# Reading the interface of a minibinder against a peptidase S24/S26-type domain

The target is the Peptidase S24/S26A/S26B/S26C domain-containing protein from Ectothiorhodospiraceae.

Target sequence: MSKVQAAQRLESSHSDEVAEQESVGTAFARRLRMAIGDQPVFRFAQECGMSDSLVRKYLEGSLPGLEKLIMIAGAAGVRVGWLATGELPMRDSVRTGASPCVRSLHPAAFGDFELVPRYEIQPDANDEADVDQGEGIELLAFHRDWLMRESLQPDGLVLVGARGDSMEPTVADGDLLLVDTRERGVTEDAIYVIQLDDHVVAKRLQVDWKGGLWVRSDNPQYVEQHITDQEAAQLRVVGRVVWVVRRV

Starting binder: HRSLEEGSGGFLARAVAESEGQTLYIEVNEDESGEEYTMEIRFNNLRIILVPISKVEYLIRFLRNFLRVVRDEATEDVREAIRDVIRALERLQ

The predicted pose of the binder on its target:
């Protein structure tokens, strides 16, 4: 946005060696520890094809080069973007390790198609309220021509399962929602997915020209709600619904 | 065990296979206007839903790619069920 805001962010993120615990390296090491979990470091180093001592240096805040970063992300089963910057989600919704065919499900295997994973609730949220998100592997496939016509970027898209009848007739229980997670700002009347505690819901959000947001259900049996600008700022928007896939 | 159903009106093809602990379900649907198709594939714990597509050729291409991906893991009944759907769709071209 402005040069001042970008400069402040750069100074803050640099954290120069004045405050090493705030450095990019410190943040990387923290994410790497999360990614490794309870696995012994020597085992993880083996999976990466790296020495134990090198991985320990990364855990102490040293930054890997691009090639090593990709190897670490692959071995840990996390997104490169998350590992490098903290950008959510931490993992693609496709679970790996259980079936060989699952590990072969990547864009290169499907030529003209892109595969979009299911959205996962962040690790620091409450315990998973919707166990179904963690048991199966659910993907939405798109031909690249369709994505281009819709001006959609595949790495910003996720799947969200709809529950309940509050958005009928637009969205039915069990429908799958394609959500563009790059559109989190409410700027026009549209359907968004918002995170409420330990689950997600779809709602129609509309900016109130007098301030705040209208939160509406497309089902007229539900009462619309108005929230203040302060409440809206605390709203966790996952993204804008750009497509509804109806289960038959 | 495997089976193929070819319909009219609501769905174009539906295949089911259950073999050696594996399950496969494929359903190809035509929208109400007859202008677009959707497809759902379930293989064991994997579910793939193909976004509406205006050309049957794309469904066939996706299924061929899917068959290639699962060929070494899938049983013969599963592989043949996928081929059954491909052949059914090829008859529409």
């Amino acid at each position: 946005m402005s040069k001042v805001q970008a400069a402040q962010r750069l100074e803050s993120s640099h954290s120069d060696e004045v405050a090493e615990q705030e450095s990019v390296g410190t943040a990387f090491a923290r994410r790497l520890r999360m990614a490794i979990g309870d696995q012994p470091v020597f085992r993880f180093a083996q999976e990466c094809g790296m020495s134990d001592s090198l991985v320990r240096k990364y855990l102490e805040g040293s930054l890997p080069g691009l090639e090593k970063l990709i190897m670490i992300a692959g071995a840990a089963g996390v997104r490169v973007g998350w590992l490098a910057t903290g950008e959510l989600p931490m993992r693609d919704s496709v679970r790996t390790g259980a079936s060989p065919c699952v590990r072969s499900l990547h864009p290169a295997a499907f030529g003209d198609f892109e595969l979009v994973p299911r959205y996962e609730i962040q690790p620091d949220a409450n315990d998973e309220a919707d166990v179904d998100q963690g048991e199966g592997i659910e993907l939405l496939a798109f031909h690249r021509d369709w994505l281009m016509r819709e001006s959609l970027q595949p790495d910003g898209l996720v799947l969200v399962g709809a529950r309940g009848d509050s958005m009928e007739p637009t969205v039915a229980d069990g429908d799958l929602l394609l959500v563009d997670t790059r559109e989190r700002g409410v700027t026009e009347d549209a359907i968004y997915v918002i995170q409420l505690d330990d689950h997600v819901v779809a709602k129609r959000l509309q900016v109130d020209w007098k301030g705040g947001l209208w939160v509406r259900s497309d089902n007229p049996q539900y009462v619309e709600q108005h929230i203040t600008d302060q409440e809206a700022a605390q709203l966790r928007v996952v993204g804008r619904v750009v497509w509804v896939v109806r289960r038959v | 065990h495997r089976s193929l159903e070819e319909g009219s009106g609501g769905f174009l093809a539906r295949a089911v296979a259950e073999s050696e602990g594996q399950t496969l379900y494929i359903e190809v649907n035509e929208d109400e206007s007859g202008e677009e198709y959707t497809m759902e594939i379930r293989f064991n714990n994997l579910r793939i839903i193909l976004v509406p597509i205006s050309k049957v050729e794309y469904l066939i291409r996706f299924l061929r790619n899917f068959l290639r991906v699962v060929r070494d893991e899938a049983t013969e009944d599963v592989r043949e069920a996928i081929r059954d759907v491909i052949r059914a769709l090829e008859r529409l071209q």

Nothing here has been measured in a binding experiment: the structures and the effects of every mutation are computed predictions.

## Strands 4 and 5 and the first turns of helix 1

Variant R42K/L46F is predicted to be affinity-preserving, so the parent stays as it is. On strand 4, the binder's Arg42 sits near the target's Arg247, a pairing of like charges; Lys42 makes no steady contact. On strand 5, Leu46 packs against the target's Leu105, Ile137 and Leu139, and Phe46 keeps the first two. The binder's Glu73 also loses a hydrogen bond to the target's Ser99. The likely reason for the small effect is that position 46 stays hydrophobic.

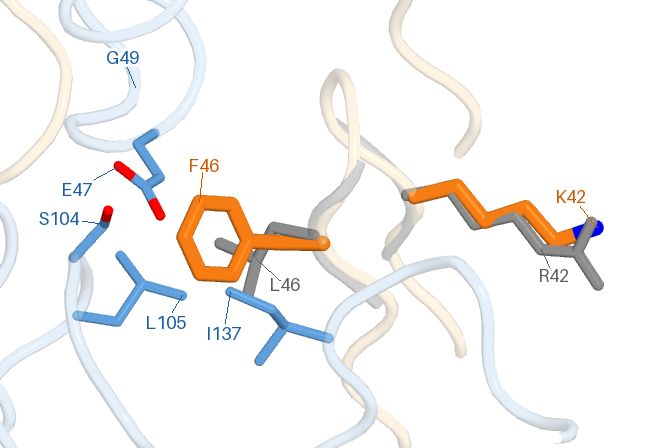
Close-up of R42K and L46F near the target's Ser104, Leu105 and Ile137; here and in later close-ups the old side chains are gray, the new ones orange and the target's residues blue. Throughout, dashed lines are the polar contacts of just the one model drawn; the description keeps to bonds found in a majority of the models.

Note: I48E/F62L is expected to weaken the complex with the target greatly, and the parent is kept. Ile48, on strand 5, packs on the target's Leu139. Phe62, on helix 1, fills a pocket formed by the target's Phe110, Phe113, Leu115 and Ala141. The variant's modelled pose is too uncertain for its new contacts to be read. A charged Glu48 facing a leucine and a smaller, non-aromatic Leu62 could each be costly, and the pair does not say which matters more.

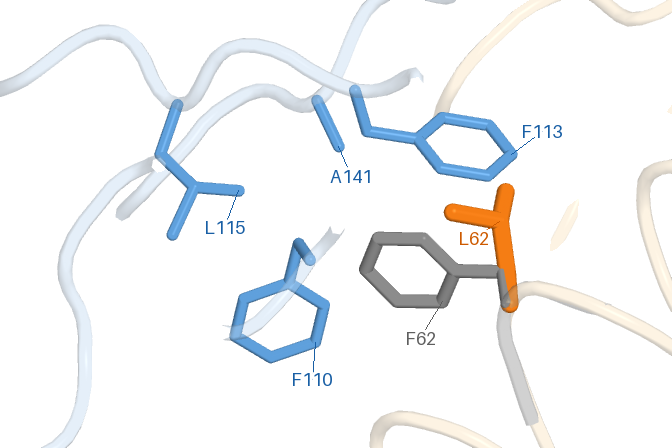
Close-up of F62L with the target's Phe110, Phe113, Leu115 and Ala141.

R47K/V51I probably makes no difference to binding, and the parent carries on unchanged. Both residues are on strand 5. Lys47 keeps the salt bridge with the target's Glu138 and the backbone hydrogen bonds to Ile137 and Leu139, as expected when one positive charge replaces another. Ile51 still packs on the target's Phe142 and Trp146; it gives up Leu140 and reaches Trp243 and Val245 instead.

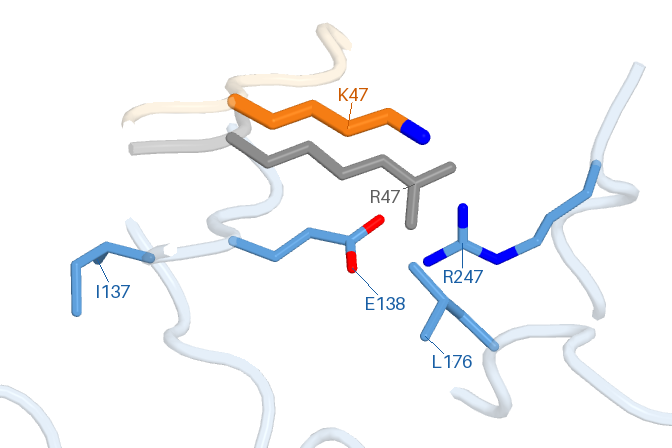
Close-up of R47K with the target's Ile137, Glu138 and Arg247.

## The loop after strand 5

Variant F11I/P52F is predicted to be affinity-enhancing, and it becomes the new parent. Position 11, on strand 2, has no steady contact with the target before or after. Position 52, in the loop after strand 5, changes more: Pro52 packs only on the target's Trp243, whereas Phe52 also reaches Phe142 and Trp146. Elsewhere, Leu46 loses Leu139 and Val51 loses Leu140. A large aromatic side chain among aromatic neighbors is a plausible source of the gain, though the two mutations were not separated.

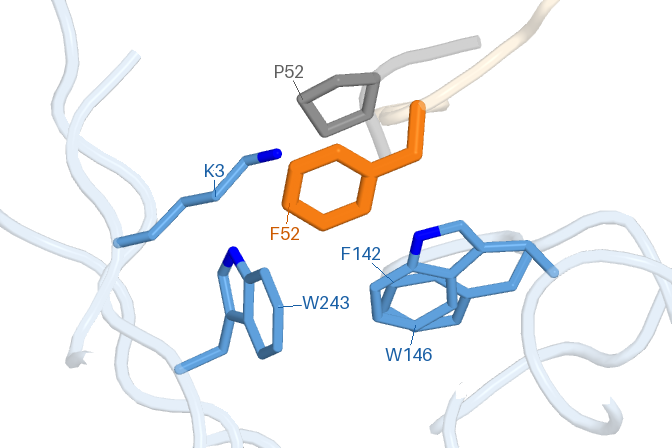
Close-up of P52F with the target's Phe142, Trp146 and Trp243.

Note: I48L/F52Q is expected to leave the complex with the target unchanged, so Ile48 and Phe52 remain in the parent. Leu48 still packs on the target's Leu139, an exchange of one aliphatic side chain for another. Gln52 keeps only Trp146 of the three aromatic contacts made by Phe52. Val51 regains Leu140 and Val69 reaches the target's Ser104, which may offset that loss, but the contacts do not settle the matter.

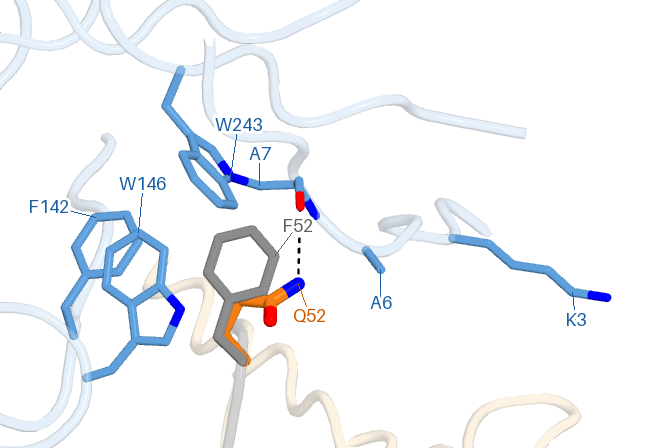
Close-up of F52Q with the target's Phe142, Trp146 and Trp243.

N45G/L50V probably makes no difference to binding, and the parent is retained. Asn45, in the loop before strand 5, uses its backbone to hydrogen-bond to the target's Ile137. Gly45 does the same, so the lost side chain is probably not needed for that contact. On strand 5, Val50 is smaller than Leu50 and keeps the target's Ala141 but not Phe113. The modelled pose shifts somewhat.

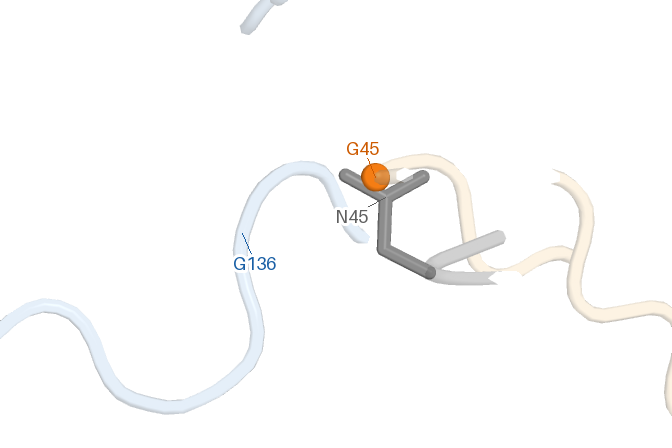
Close-up of N45G beside the target's Gly136.

## Helix 1 and the phenylalanine pocket

Variant E40V/F62V is predicted to be strongly affinity-lowering, and it is not carried forward. Glu40, on strand 4, has no steady contact with the target in this parent. Phe62 still packs on the target's Phe110, Phe113, Leu115 and Ala141. The model does not place the variant reliably, so its contacts cannot be compared. Val62 is much smaller than Phe62 and would probably fill this pocket poorly, although E40V may also contribute.

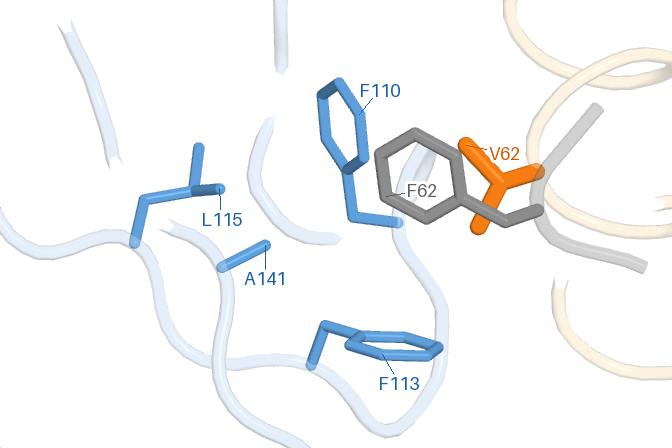
Close-up of F62V with the target's Phe110, Phe113, Leu115 and Ala141.

Note: F52Y/R61E is expected to strengthen the complex with the target, and it replaces the parent. Tyr52 keeps the packing of Phe52 on the target's Phe142, Trp146 and Trp243 and adds a hydrogen bond to Trp243. On helix 1, Arg61 had a salt bridge with the target's Asp112; Glu61 instead places a like charge nearby, while packing on Phe113. The added hydrogen bond is the more natural explanation, but the mutations came together. On strand 5, a backbone hydrogen bond of Arg47 moves from the target's Ile137 to Glu138.

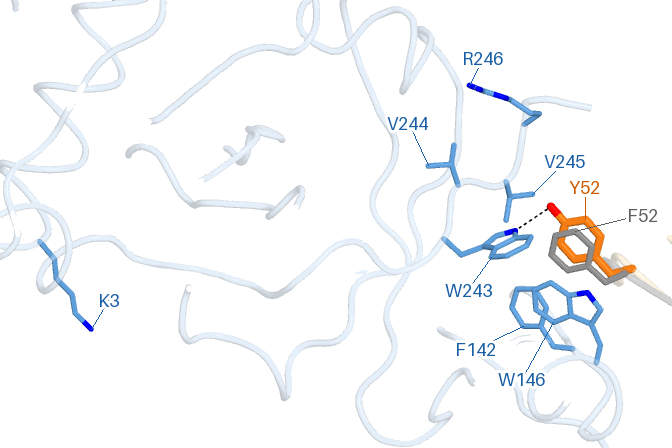
Close-up of F52Y with the target's Phe142, Trp146 and Trp243.

L50V/N65F probably makes no difference to binding, and the parent stands. Val50 again keeps the target's Ala141 and loses Phe113. On helix 1, Asn65 packs on the target's Phe110; the larger Phe65 also touches Ala109 and Gly111. The strand 5 backbone bonds return to Ile137. The added contacts at position 65 may make up for the one lost at position 50.

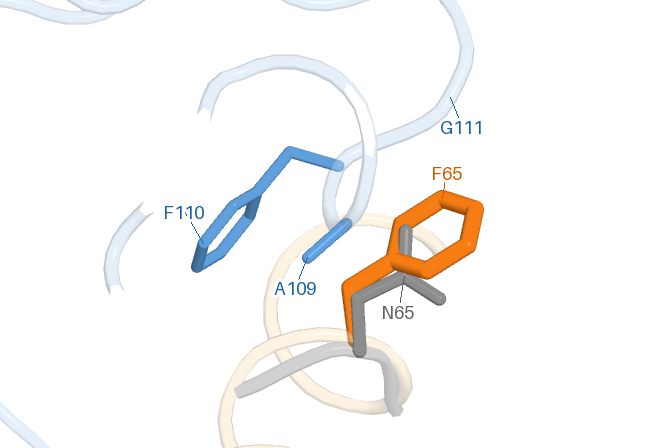
Close-up of N65F with the target's Ala109, Phe110 and Gly111.

Variant Y58T/F62W is predicted to be strongly affinity-lowering, and the parent is unchanged. Both positions are on helix 1. Tyr58 packs on the target's His143 and hydrogen-bonds to Asp145; Thr58 loses both and touches Phe113. Trp62 keeps Phe110 and Phe113 but loses Leu115 and Ala141. Trp is larger than Phe, so a poor fit in the pocket is likely, but the loss at position 58 could add to the effect.

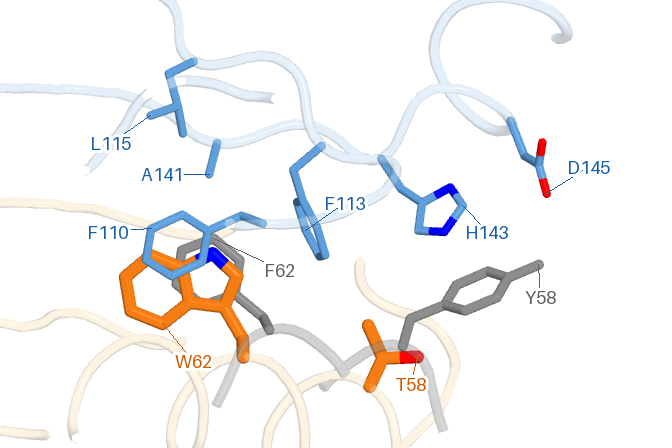
Close-up of Y58T and F62W with the target's Phe110, Phe113, Leu115, Ala141, His143 and Asp145.

Note: Y58Q/R68Y is expected to leave the complex with the target unchanged, so neither mutation is kept. Gln58 still packs on the target's His143 but loses the hydrogen bond to Asp145. Further along helix 1, Arg68 only grazes Ala109, and Tyr68 has no steady contact. The retained packing on His143 may be enough at position 58.

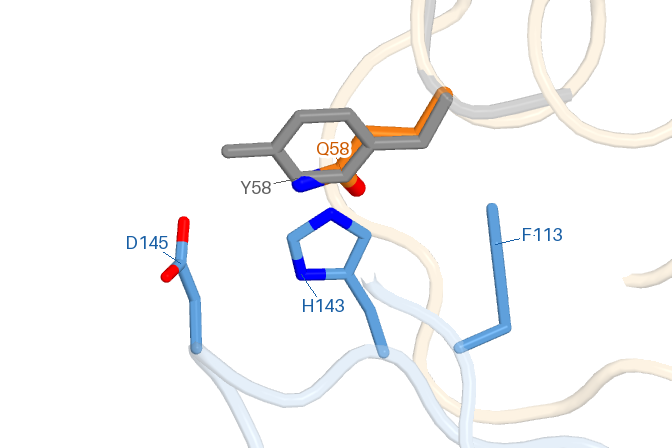
Close-up of Y58Q with the target's Phe113, His143 and Asp145.

## The end of strand 5, and helix 1 again

V51F/I53Y probably impairs binding, and the parent is kept. Val51 packs on the target's Phe142; Phe51 turns to Leu140 and Val245. In the following loop, Ile53 makes only slight contact, whereas Tyr53 packs on Phe113, Phe142 and His143 and hydrogen-bonds to the backbone of Ala141 and His143. The new contacts do not explain the loss. The bulk of Phe51 may disturb the fit, as the pose shifts.

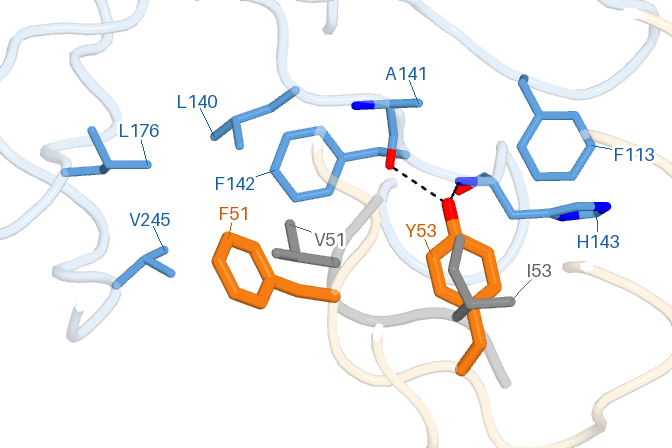
Close-up of V51F and I53Y with the target's Phe113, Leu140, Ala141, Phe142, His143 and Val245.

Variant E61Y/N65I is predicted to be affinity-preserving, and the parent remains. Tyr61 keeps the packing on the target's Phe113 and removes the negative charge that Glu61 holds near Asp112. Ile65 packs on Phe110, as Asn65 does. With the main packing partners preserved on helix 1, a small effect is reasonable, even though the pose shifts.

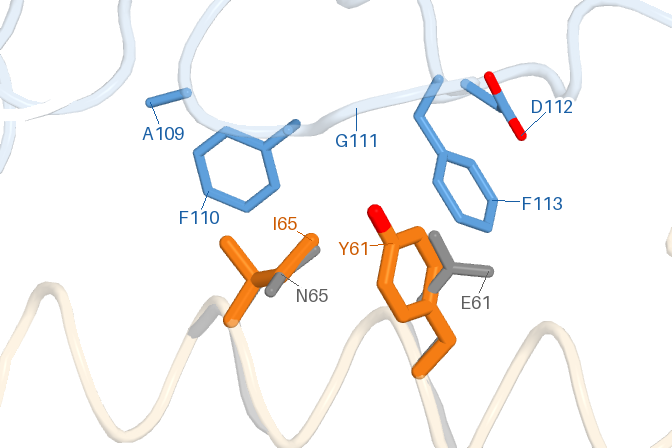
Close-up of E61Y and N65I with the target's Ala109, Phe110, Gly111, Asp112 and Phe113.

Note: L46F/F62V is expected to weaken the complex with the target greatly, and the parent is retained. Leu46 packs on the target's Leu105 and Glu138; Phe46 packs on Val102, Leu105 and Leu139. Val62 holds on to Phe110 and Phe113 but loses Leu115 and Ala141. Since L46F was tolerated alongside R42K in the starting design, the smaller side chain at position 62 is the likelier cause. Tyr58 also loses its hydrogen bond to Asp145.

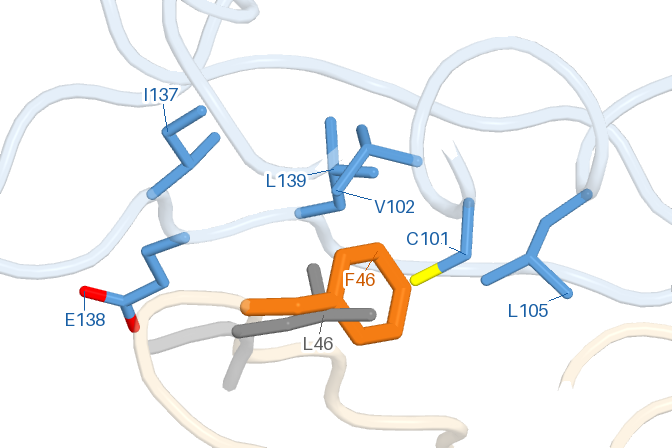
Close-up of L46F with the target's Val102, Leu105, Glu138 and Leu139.

R47H/N65I probably makes no difference to binding, and the parent goes forward as before. Arg47 has a salt bridge with the target's Glu135. His47 loses it, but its side chain hydrogen-bonds to the backbone of Gly136 and Ile137, which may compensate. The residue's own backbone bonds to Glu138 and Leu139 persist. Ile65 again packs on Phe110.

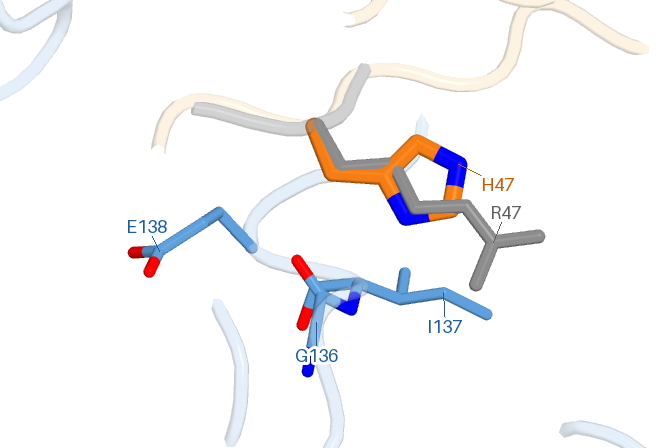
Close-up of R47H with the target's Gly136, Ile137 and Glu138.

Variant V51M/Y52M is predicted to be affinity-lowering, and it is set aside. Met51 swaps the target's Phe142 for Val245. Met52 still packs on Trp146 and Trp243 but loses Phe142 and the hydrogen bond to Trp243, which a methionine side chain cannot readily replace. Either position could account for the loss.

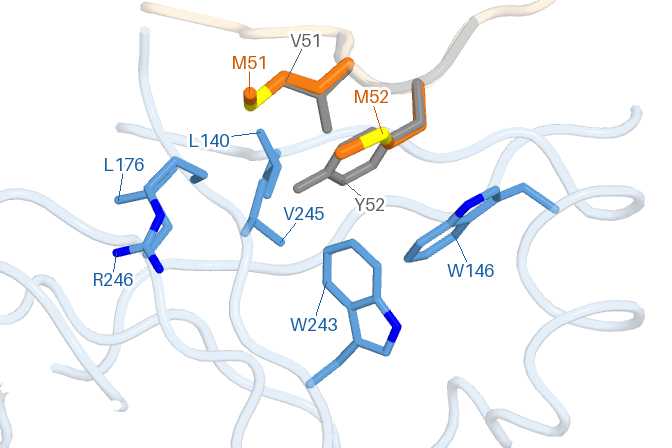
Close-up of V51M and Y52M with the target's Trp146, Trp243 and Val245.

Note: F62H/E73Y is expected to weaken the complex with the target greatly, so the parent stays. Glu73, near the end of helix 1, hydrogen-bonds to the backbone of the target's Cys101. The variant's pose is not modelled with confidence, leaving its contacts unknown. His62 is aromatic but more polar than Phe62, a likely handicap in a hydrophobic pocket; the change at position 73 may also matter.

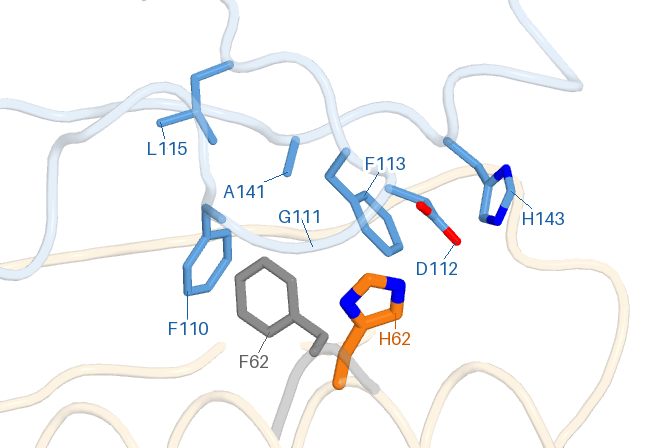
Close-up of F62H with the target's Phe110, Phe113, Leu115 and Ala141.

## The final design and what the target wants

The best design is the parent that carries F11I, P52Y and R61E relative to the start, and it is predicted to bind far better than the starting binder.

Final binder: HRSLEEGSGGILARAVAESEGQTLYIEVNEDESGEEYTMEIRFNNLRIILVYISKVEYLIEFLRNFLRVVRDEATEDVREAIRDVIRALERLQ

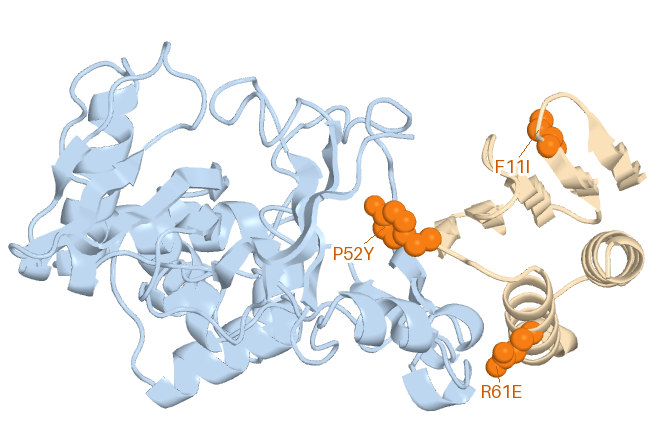
The whole final complex, with the target pale blue, the binder pale orange and the side chains that differ from the start as orange spheres.

The predictions favor a phenylalanine at position 62 above all. It fills the pocket of Phe110, Phe113, Leu115 and Ala141, and Leu, Val, Trp and His all came with large predicted losses. Each had a companion mutation, but the pattern is consistent: avoid side chains that are smaller, bulkier or more polar.

Position 52 faces Phe142, Trp146 and Trp243. Phe and then Tyr each arrived with a predicted gain, and Tyr adds a hydrogen bond. Gln was tolerated in place of Phe, so the aromatic preference is not absolute.

Strand 5 pairs with the target through its backbone. Its position 48 accepts Ile or Leu against Leu139, while Glu is a risk not tested alone. Position 51 accepts Val or Ile; Phe and Met both appeared in weaker variants. Position 47 tolerates Arg, Lys or His, and position 50 tolerates Leu or Val.

On helix 1, position 58 seems to need contact with His143, which Tyr and Gln both provide. Position 65 takes Asn, Phe or Ile against Phe110. At position 61, Glu came with a gain but Tyr did as well, so its charge is not clearly useful.